# Side-chain recognition between a minibinder and a DUF7674 protein

The target is a DUF7674 domain-containing protein from Hyphomicrobiales.

Target sequence: MISKNDMFDPMLAACPTFVPAWRAFLNHWEDSKEGLPYYLALQDLAHHLVEQLHAGETKHFEVVFDVVERWHCEGDQYVKEAATIGLLEGIQNVSLNRGIDPRRFEFWLKSESKRWWETLNRFWNGEDIPN

Starting minibinder: DDDDDFFQKLILKRAMRFLREKRLKLEEDDDDDNDDLIETADELYDFAEDLLDALDSGDDVDDEALRVFRIQWRTFRRAV

All structures and binding effects described here are computed predictions, and none is a laboratory measurement.

## 1. Binder position 14

The first variant has valine in place of Arg14, a residue of binder helix 1 that lies against target Tyr39 and Ile85 and forms a salt bridge with Glu81. It is expected to be a far stronger binder and becomes the current lead.

Valine still touches Tyr39 and Ile85, while binder Lys13 and Arg17 take over the pairing with Glu81. Binder Glu21 gains a hydrogen bond to the target's Tyr38 backbone, although binder Trp73 and Arg78 give up bonds to target Glu89 and Leu96. A compact nonpolar group probably suits this partly hydrophobic patch, with neighbors supplying the charge.

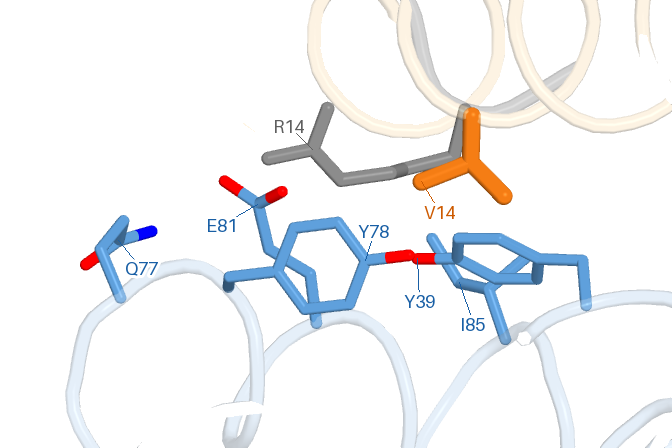
Valine (orange) in place of Arg14 (gray), with target Tyr39, Glu81 and Ile85 in blue. In every panel, a dashed line is a polar contact in that particular model; the text follows the consensus of the predictions, so the two can differ.

## 2. Binder positions 3, 18 and 77

This variant has asparagine in place of Asp3, tyrosine in place of Phe18 and lysine in place of Arg77. Asp3 has no settled partner, Phe18 touches target Gln43, and Arg77, in helix 3, pairs with target Glu89 while hydrogen-bonding to the backbone of Ile85 and Gly86.

It comes out far behind in the prediction. Asn3 stays free and Tyr18 meets target Tyr39 and Leu40, but Lys77 only grazes the surface. Lysine's amine probably cannot reproduce the bonding of arginine's broad guanidinium group, though that change is not isolated.

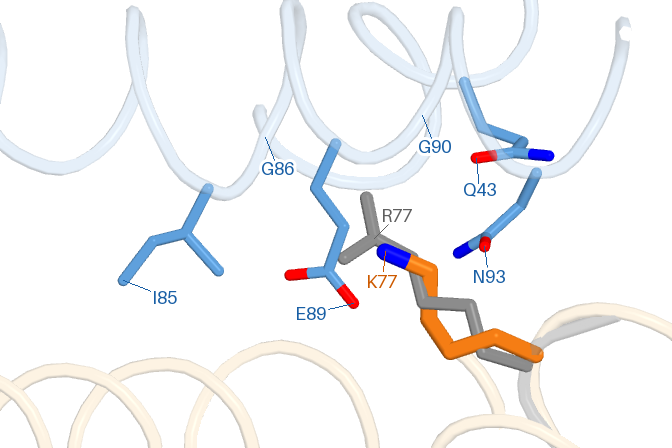
Lysine in place of Arg77, with target Ile85, Gly86 and Glu89.

## 3. Binder positions 21, 70 and 74

The changes are valine in place of Glu21, phenylalanine in place of Arg70 and methionine in place of Arg74. Glu21, in helix 1, hydrogen-bonds to the backbone of target Tyr38, Tyr39 and Leu40. Both arginines, in helix 3, rest on target Trp124, and Arg70 also on Phe123.

Together they are expected to hurt greatly. Phe70 retains Phe123 and Met74 retains Trp124. Val21 touches target Pro37 and Leu40, but its side chain cannot accept hydrogen bonds, a plausible source of the loss.

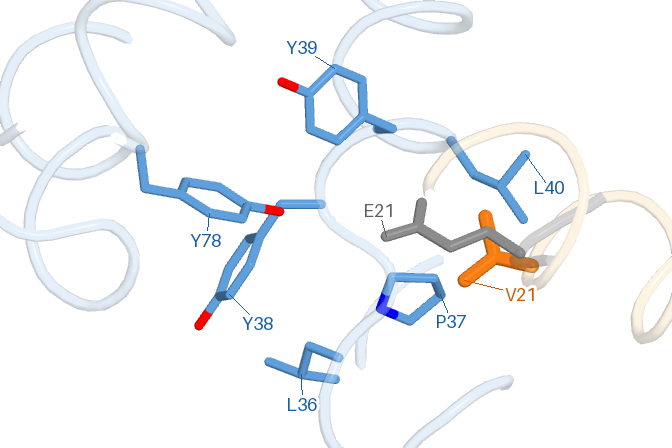
Valine in place of Glu21, with target Pro37, Tyr38, Tyr39 and Leu40.

## 4. Binder positions 10, 25 and 70

Here the binder has phenylalanine in place of Leu10, arginine in place of Lys25 and histidine in place of Arg70. In helix 1, Leu10 touches target Glu81 and Ile85, and Lys25 target Trp29. Arg70 lies on target Phe123 and Trp124.

The variant is expected to be a much weaker binder. Phe10 and His70 keep the same partners, Arg25 trades Trp29 for target Leu40 and a salt bridge with Asp44, and binder Leu24 leaves target Glu34. These contacts do not explain so large a loss.

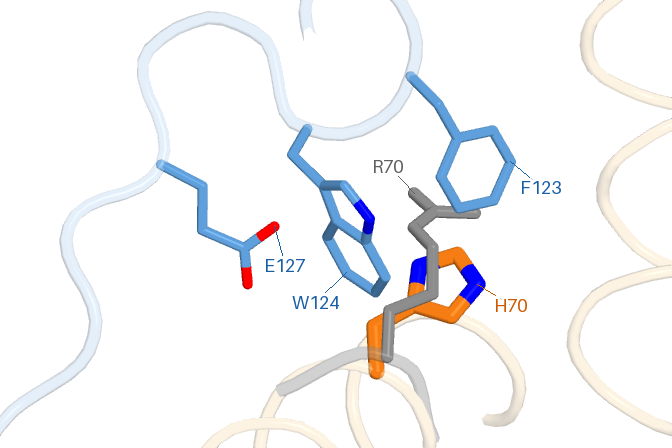
Histidine in place of Arg70, with target Phe123, Trp124 and Glu127.

## 5. Binder positions 11, 21 and 74

Leucine in place of Ile11 accompanies phenylalanine in place of Glu21 and asparagine in place of Arg74. Ile11, in helix 1, contacts target Ile85 and Phe123, Glu21 holds the target backbone, and Arg74 lies on target Trp124.

In the prediction, this combination comes out far behind. Leu11 loses Ile85, Asn74 keeps Trp124, and Phe21 settles against target Trp29, Glu34 and Pro37. Binder Lys13 and Arg17 also lose contacts. The new aromatic packing probably cannot repay the missing backbone hydrogen bonds.

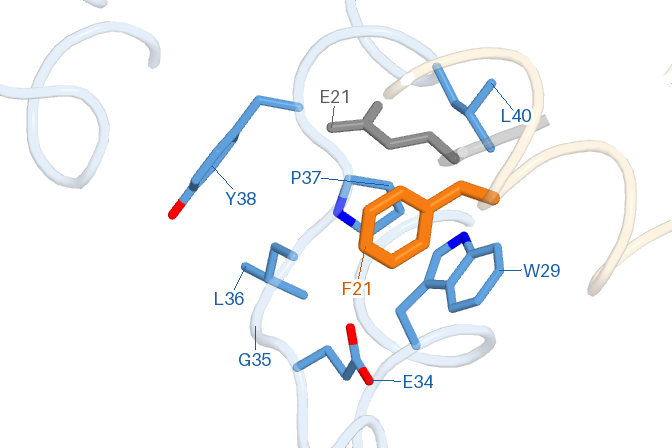
Phenylalanine in place of Glu21, with target Trp29, Glu34 and Pro37.

## 6. Binder position 17

The sole change is valine in place of Arg17, which lies along target Tyr39 and Tyr78 and pairs with Glu81. Predicted binding is about the same, and the current lead stands. Valine keeps only Tyr39, while binder Trp73 regains its hydrogen bond to target Glu89. The salt bridge seems dispensable, perhaps because binder Lys13 also pairs with Glu81.

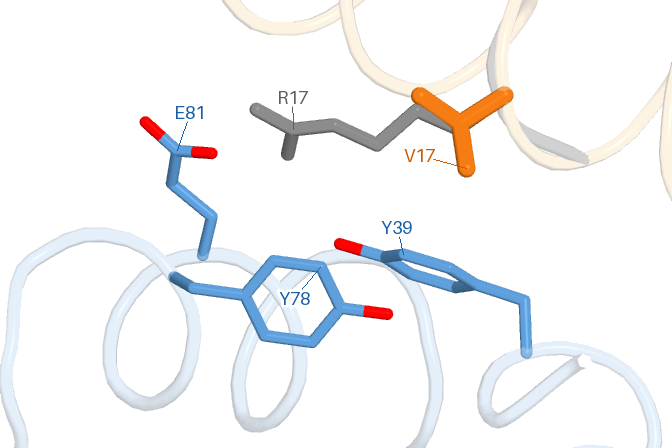
Valine in place of Arg17, with target Tyr39, Tyr78 and Glu81.

## 7. Binder positions 10, 13 and 74

This variant has lysine in place of Leu10, leucine in place of Lys13 and isoleucine in place of Arg74. Leu10 touches target Glu81 and Ile85, Lys13 pairs with Glu81, and Arg74 contacts target Trp124.

It comes out roughly level in the prediction and is not kept. Leu13 hardly reaches Glu81, but Lys10 now supplies a salt bridge, and Ile74 preserves the Trp124 contact. The positive charge can apparently move one helical turn at little net cost.

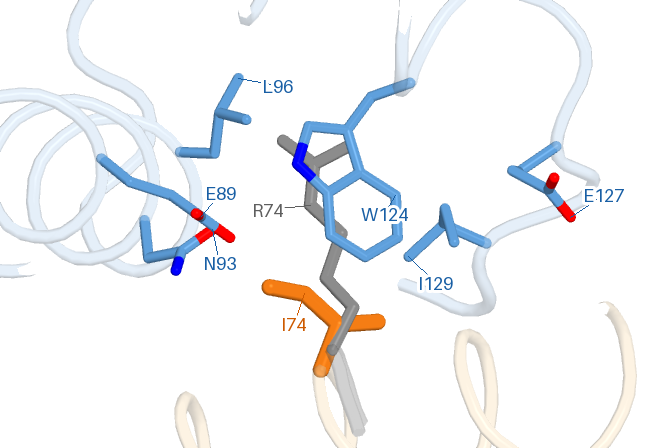
Isoleucine in place of Arg74, with target Asn93 and Trp124.

## 8. Binder positions 21, 25 and 70

The binder receives valine in place of both Glu21 and Lys25, and phenylalanine in place of Arg70. On the target, Glu21 bonds to the backbone from Tyr38 to Leu40, Lys25 touches Trp29, and Arg70 covers Phe123 and Trp124.

The result is expected to be a weaker binder. Val25 and Phe70 keep those partners, whereas Val21 offers only nonpolar contact with target Trp29, Pro37 and Leu40. Binder Lys22 and Leu24 lose their packing too. The absent carboxylate is again a likely cause, though the contacts leave unclear why the penalty is smaller than in variant 3.

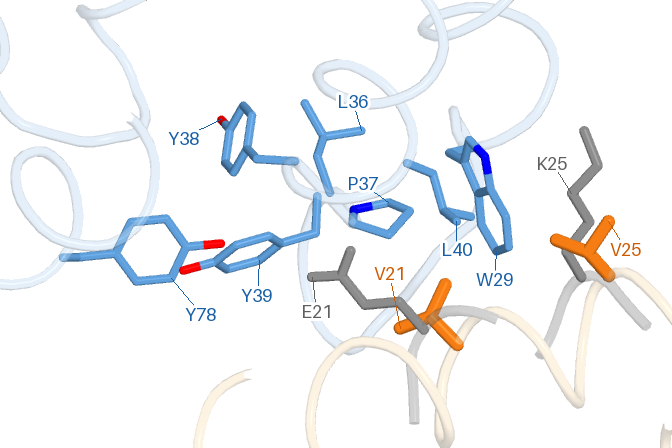
Valine in place of Glu21 and Lys25, with target Trp29, Pro37 and Leu40.

## 9. Binder position 21

Threonine in place of Glu21 is the only change, at a residue that rests against target Pro37, Tyr39 and Leu40 and bonds to the backbone there. It is expected to hurt severely.

Threonine touches Pro37 and Leu40 but makes none of the backbone bonds, and binder Lys13, Arg17 and Leu24 lose contacts. Target Tyr38 to Leu40 begin a helix, where backbone NH groups lack helical partners. Glutamate probably caps this end with a reach and negative charge that threonine, valine and phenylalanine cannot match.

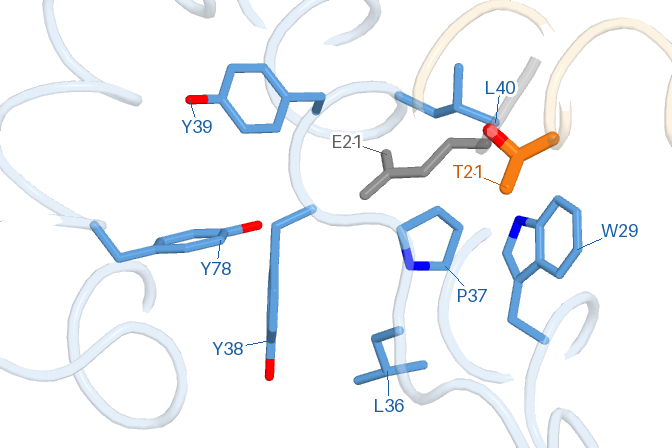
Threonine in place of Glu21, with target Pro37, Tyr38, Tyr39 and Leu40.

## 10. Binder position 7

This variant puts leucine in place of Phe7, whose ring, early in helix 1, sits among target Thr84, Trp116, Thr119, Leu120 and Phe123. It comes out behind in the prediction. Leucine reaches only Thr119 and Phe123, suggesting that this pocket needs the ring's size and shape as well as its hydrophobicity.

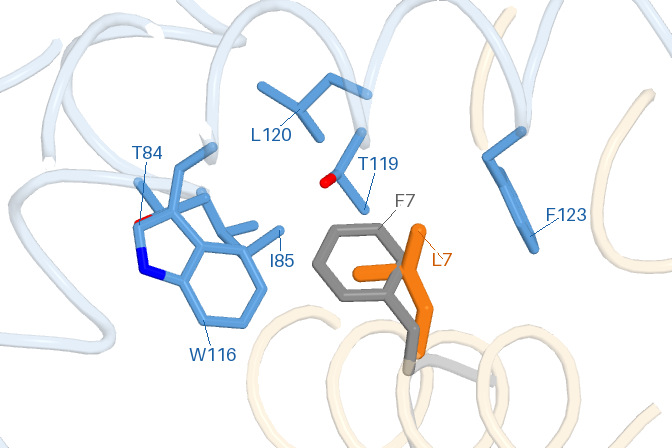
Leucine in place of Phe7, with target Trp116, Thr119, Leu120 and Phe123.

## 11. Binder positions 17, 74 and 80

Isoleucine in place of both Arg17 and Arg74 comes with leucine in place of Val80. Arg17 contacts target Tyr39, Tyr78 and Glu81, Arg74 touches target Trp124, and the terminal Val80 brushes target Gln43.

A weaker binder is expected. Ile17 keeps only Tyr39, Ile74 adds target Asn93, and Leu80 finds no lasting partner. Similar changes are tolerated in variants 6 and 7, so the cause is uncertain; small costs may be accumulating.

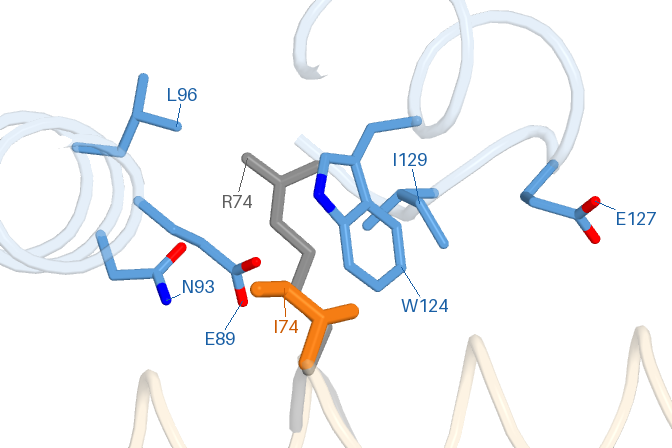
Isoleucine in place of Arg74, with target Asn93, Leu96 and Trp124.

## 12. Binder positions 3, 18 and 22

Helix 1 receives asparagine in place of Asp3, tyrosine in place of Phe18 and methionine in place of Lys22. Asp3 has no regular partner, Phe18 touches target Gln43, and Lys22 lies against target Leu40.

The variant comes out ahead in the prediction and becomes the current lead, carrying these changes along with Val14. Asn3 hydrogen-bonds to target Asn131, Tyr18 bonds to Gln43 and touches target Tyr39, and Met22 gives Leu40 an uncharged neighbor. Binder Trp73 also bonds to target Glu89. Any of these may contribute. Since Asn3 and Tyr18 also appear in variant 2, Lys77 becomes the likelier culprit there.

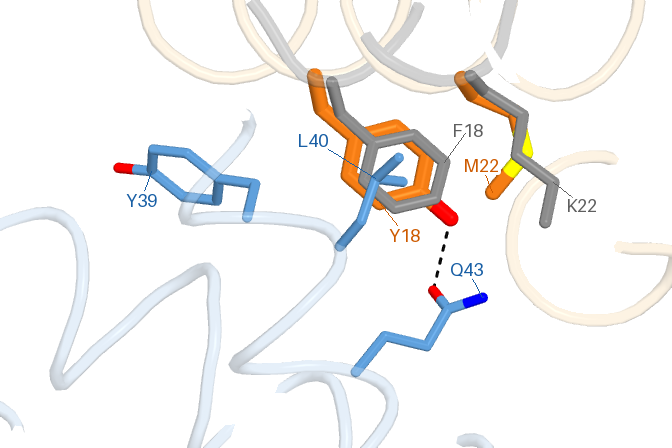
Tyrosine in place of Phe18 and methionine in place of Lys22, with target Tyr39, Leu40 and Gln43.

## 13. Binder positions 4, 10 and 78

The changes are arginine in place of Asp4, methionine in place of Leu10 and tyrosine in place of Arg78. Asp4 sits near the similarly charged target Asp128, and Leu10 touches target Glu81 and Ile85. Arg78, in helix 3, lies along target Asn93 and Leu96 and hydrogen-bonds to Asn97.

The combination is expected to hurt. Arg4 bonds to the backbone of target Phe123 and Glu127, and Met10 adds target Trp116, but Tyr78 retains only Asn93. Losing the hold on Leu96 and Asn97 may outweigh those gains.

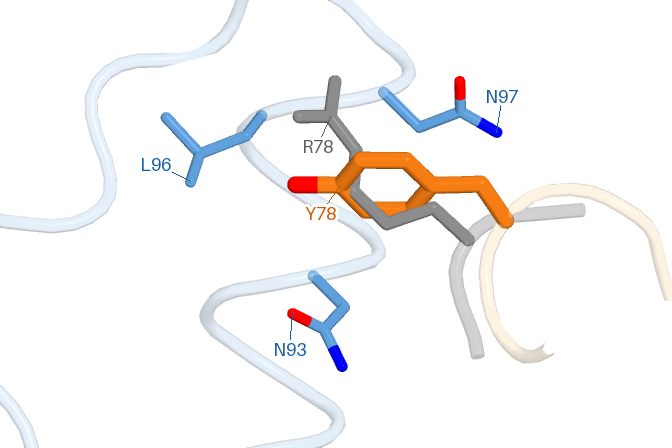
Tyrosine in place of Arg78, with target Asn93, Leu96 and Asn97.

## 14. Binder position 24

Lysine in place of Leu24 alters a helix 1 residue that touches target Trp29 and Glu34. The prediction is essentially unchanged, so leucine stays. Lysine keeps Trp29, pairs with Glu34 and hydrogen-bonds to target Ser32, while binder Glu28 loses packing against target His28. The new polar bonds may merely repay the cost of displacing water.

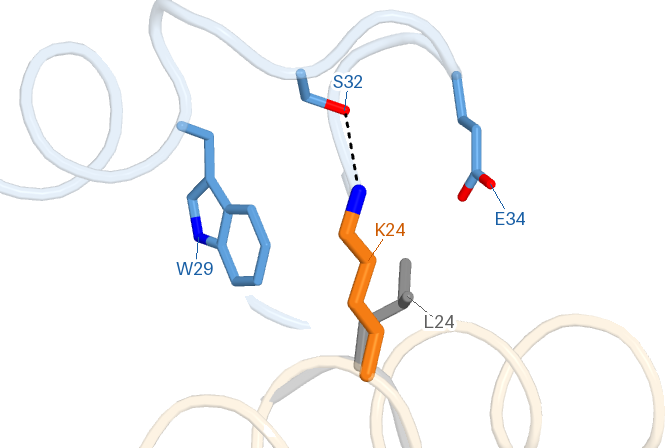
Lysine in place of Leu24, with target Trp29, Ser32 and Glu34.

## 15. Binder positions 10, 28 and 56

This variant has isoleucine in place of Leu10, lysine in place of Glu28 and leucine in place of Asp56. Leu10 touches target Glu81 and Ile85, Glu28 hydrogen-bonds to target His28, and Asp56, in helix 2, makes no persistent target contact.

It is expected to bind about as well as the current lead, which is retained. Ile10 loses Ile85, Lys28 bonds to the His28 backbone and touches target Trp29, and Leu56 remains unengaged. Small gains and losses may cancel.

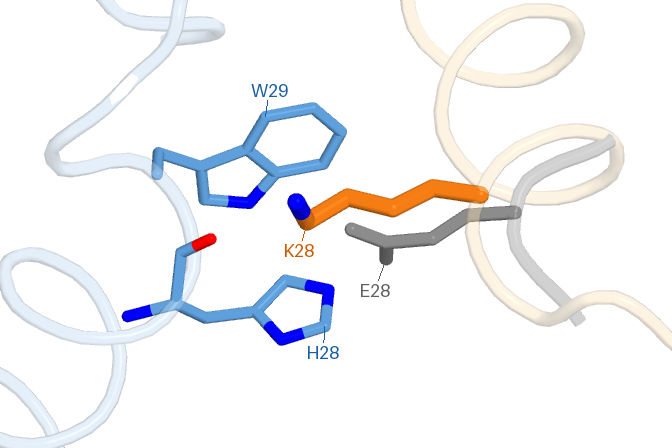
Lysine in place of Glu28, with target His28 and Trp29.

## 16. Binder positions 71, 77 and 78

Helix 3 takes threonine in place of Ile71, lysine in place of Arg77 and alanine in place of Arg78. Ile71 has no stable target partner, Arg77 bonds to target Ile85 and Glu89, and Arg78 contacts target Asn93, Leu96 and Asn97.

In the prediction, the variant comes out behind. Thr71 stays clear of the target, and Lys77 and Ala78 only skim it. Both replacements probably lack the reach and bonding capacity of arginine, though their costs cannot be separated.

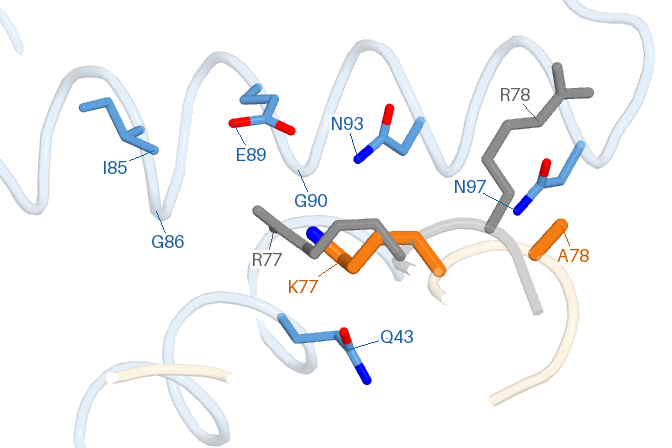
Lysine in place of Arg77 and alanine in place of Arg78, with target Ile85, Glu89 and Asn97.

## 17. Binder position 1

Asparagine in place of Asp1 removes a charge at the binder's amino terminus, which has no consistent target contact. The change is expected neither to help nor to hurt and is not carried forward. Asn1 only brushes target Asp128 and Ile129, probably too lightly to matter.

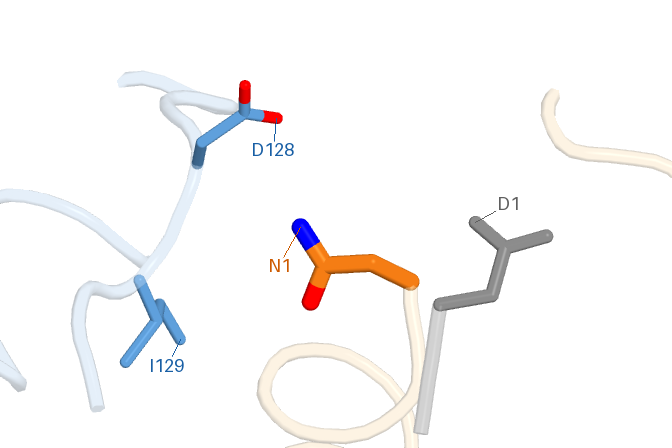
Asparagine in place of Asp1, with target Asp128 and Ile129.

## 18. Binder positions 11, 74 and 77

Methionine in place of Ile11 joins aspartate in place of Arg74 and lysine in place of Arg77. Ile11 touches target Ile85 and Phe123, Arg74 rests on target Trp124 and bonds to Asn93, and Arg77 engages target Ile85 and Glu89.

This is expected to be a far weaker binder. Met11 keeps its partners, but Asp74 retains only Asn93, Lys77 makes only glancing contact, and binder Arg78 loses much of its hold. Beyond the likely cost of lysine, a short acidic side chain may suit Trp124 and the nearby Glu89 poorly.

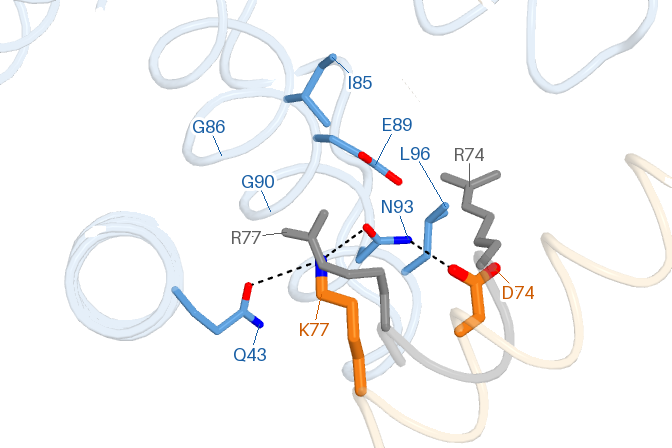
Lysine in place of Arg77 and aspartate in place of Arg74, with target Ile85, Glu89 and Asn93.

## 19. Binder position 28

Lysine in place of Glu28 reverses the charge of a late helix 1 residue that hydrogen-bonds to target His28. The variant comes out about even in the prediction, and the current lead stands. Lysine loses the bond but lies against His28 and target Trp29, suggesting that neither the bond nor the sign of the charge is decisive.

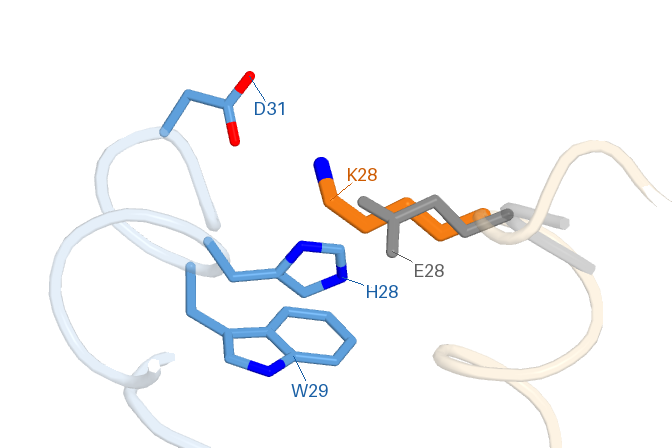
Lysine in place of Glu28, with target His28, Trp29 and Asp31.

## What the target asks of a binder

The best design is variant 12, which is expected to be a far stronger binder than the starting sequence and has a confidently modelled interface. It has asparagine in place of Asp3, valine in place of Arg14, tyrosine in place of Phe18 and methionine in place of Lys22.

Final sequence: DDNDDFFQKLILKVAMRYLREMRLKLEEDDDDDNDDLIETADELYDFAEDLLDALDSGDDVDDEALRVFRIQWRTFRRAV

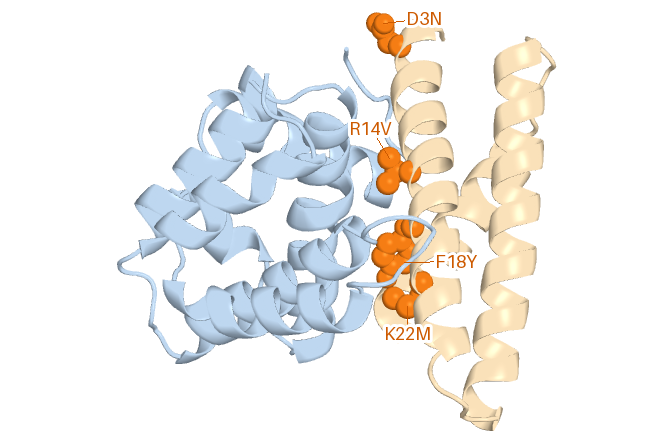
The final complex, with the target pale blue, the binder pale orange and the side chains changed from the start as orange spheres.

On binder helix 1, the predictions favor an aromatic ring at position 7 for the pocket around target Trp116, compact nonpolar valine at 14 against target Tyr39 and Ile85, and glutamate at 21 for the target backbone from Tyr38 to Leu40. Each preference is supported by a change made alone, whereas binder Asn3, Tyr18 and Met22 are favored only as a group.

On helix 3, the predictions favor arginine at 77 for target Glu89 and the Ile85 backbone, and at 78 for target Leu96 and Asn97, although this rests on combined changes. Binder positions 1, 17, 24 and 28 appear more tolerant.

The predictions argue against shrinking Phe7, restoring arginine at 14 or removing the Glu21 carboxylate and, less directly, against lysine at 77, aspartate at 74 or replacing Arg78. Overall, they favor well-fitted nonpolar groups and charged side chains that reach the target's backbone over additional salt bridges at the edge of the site.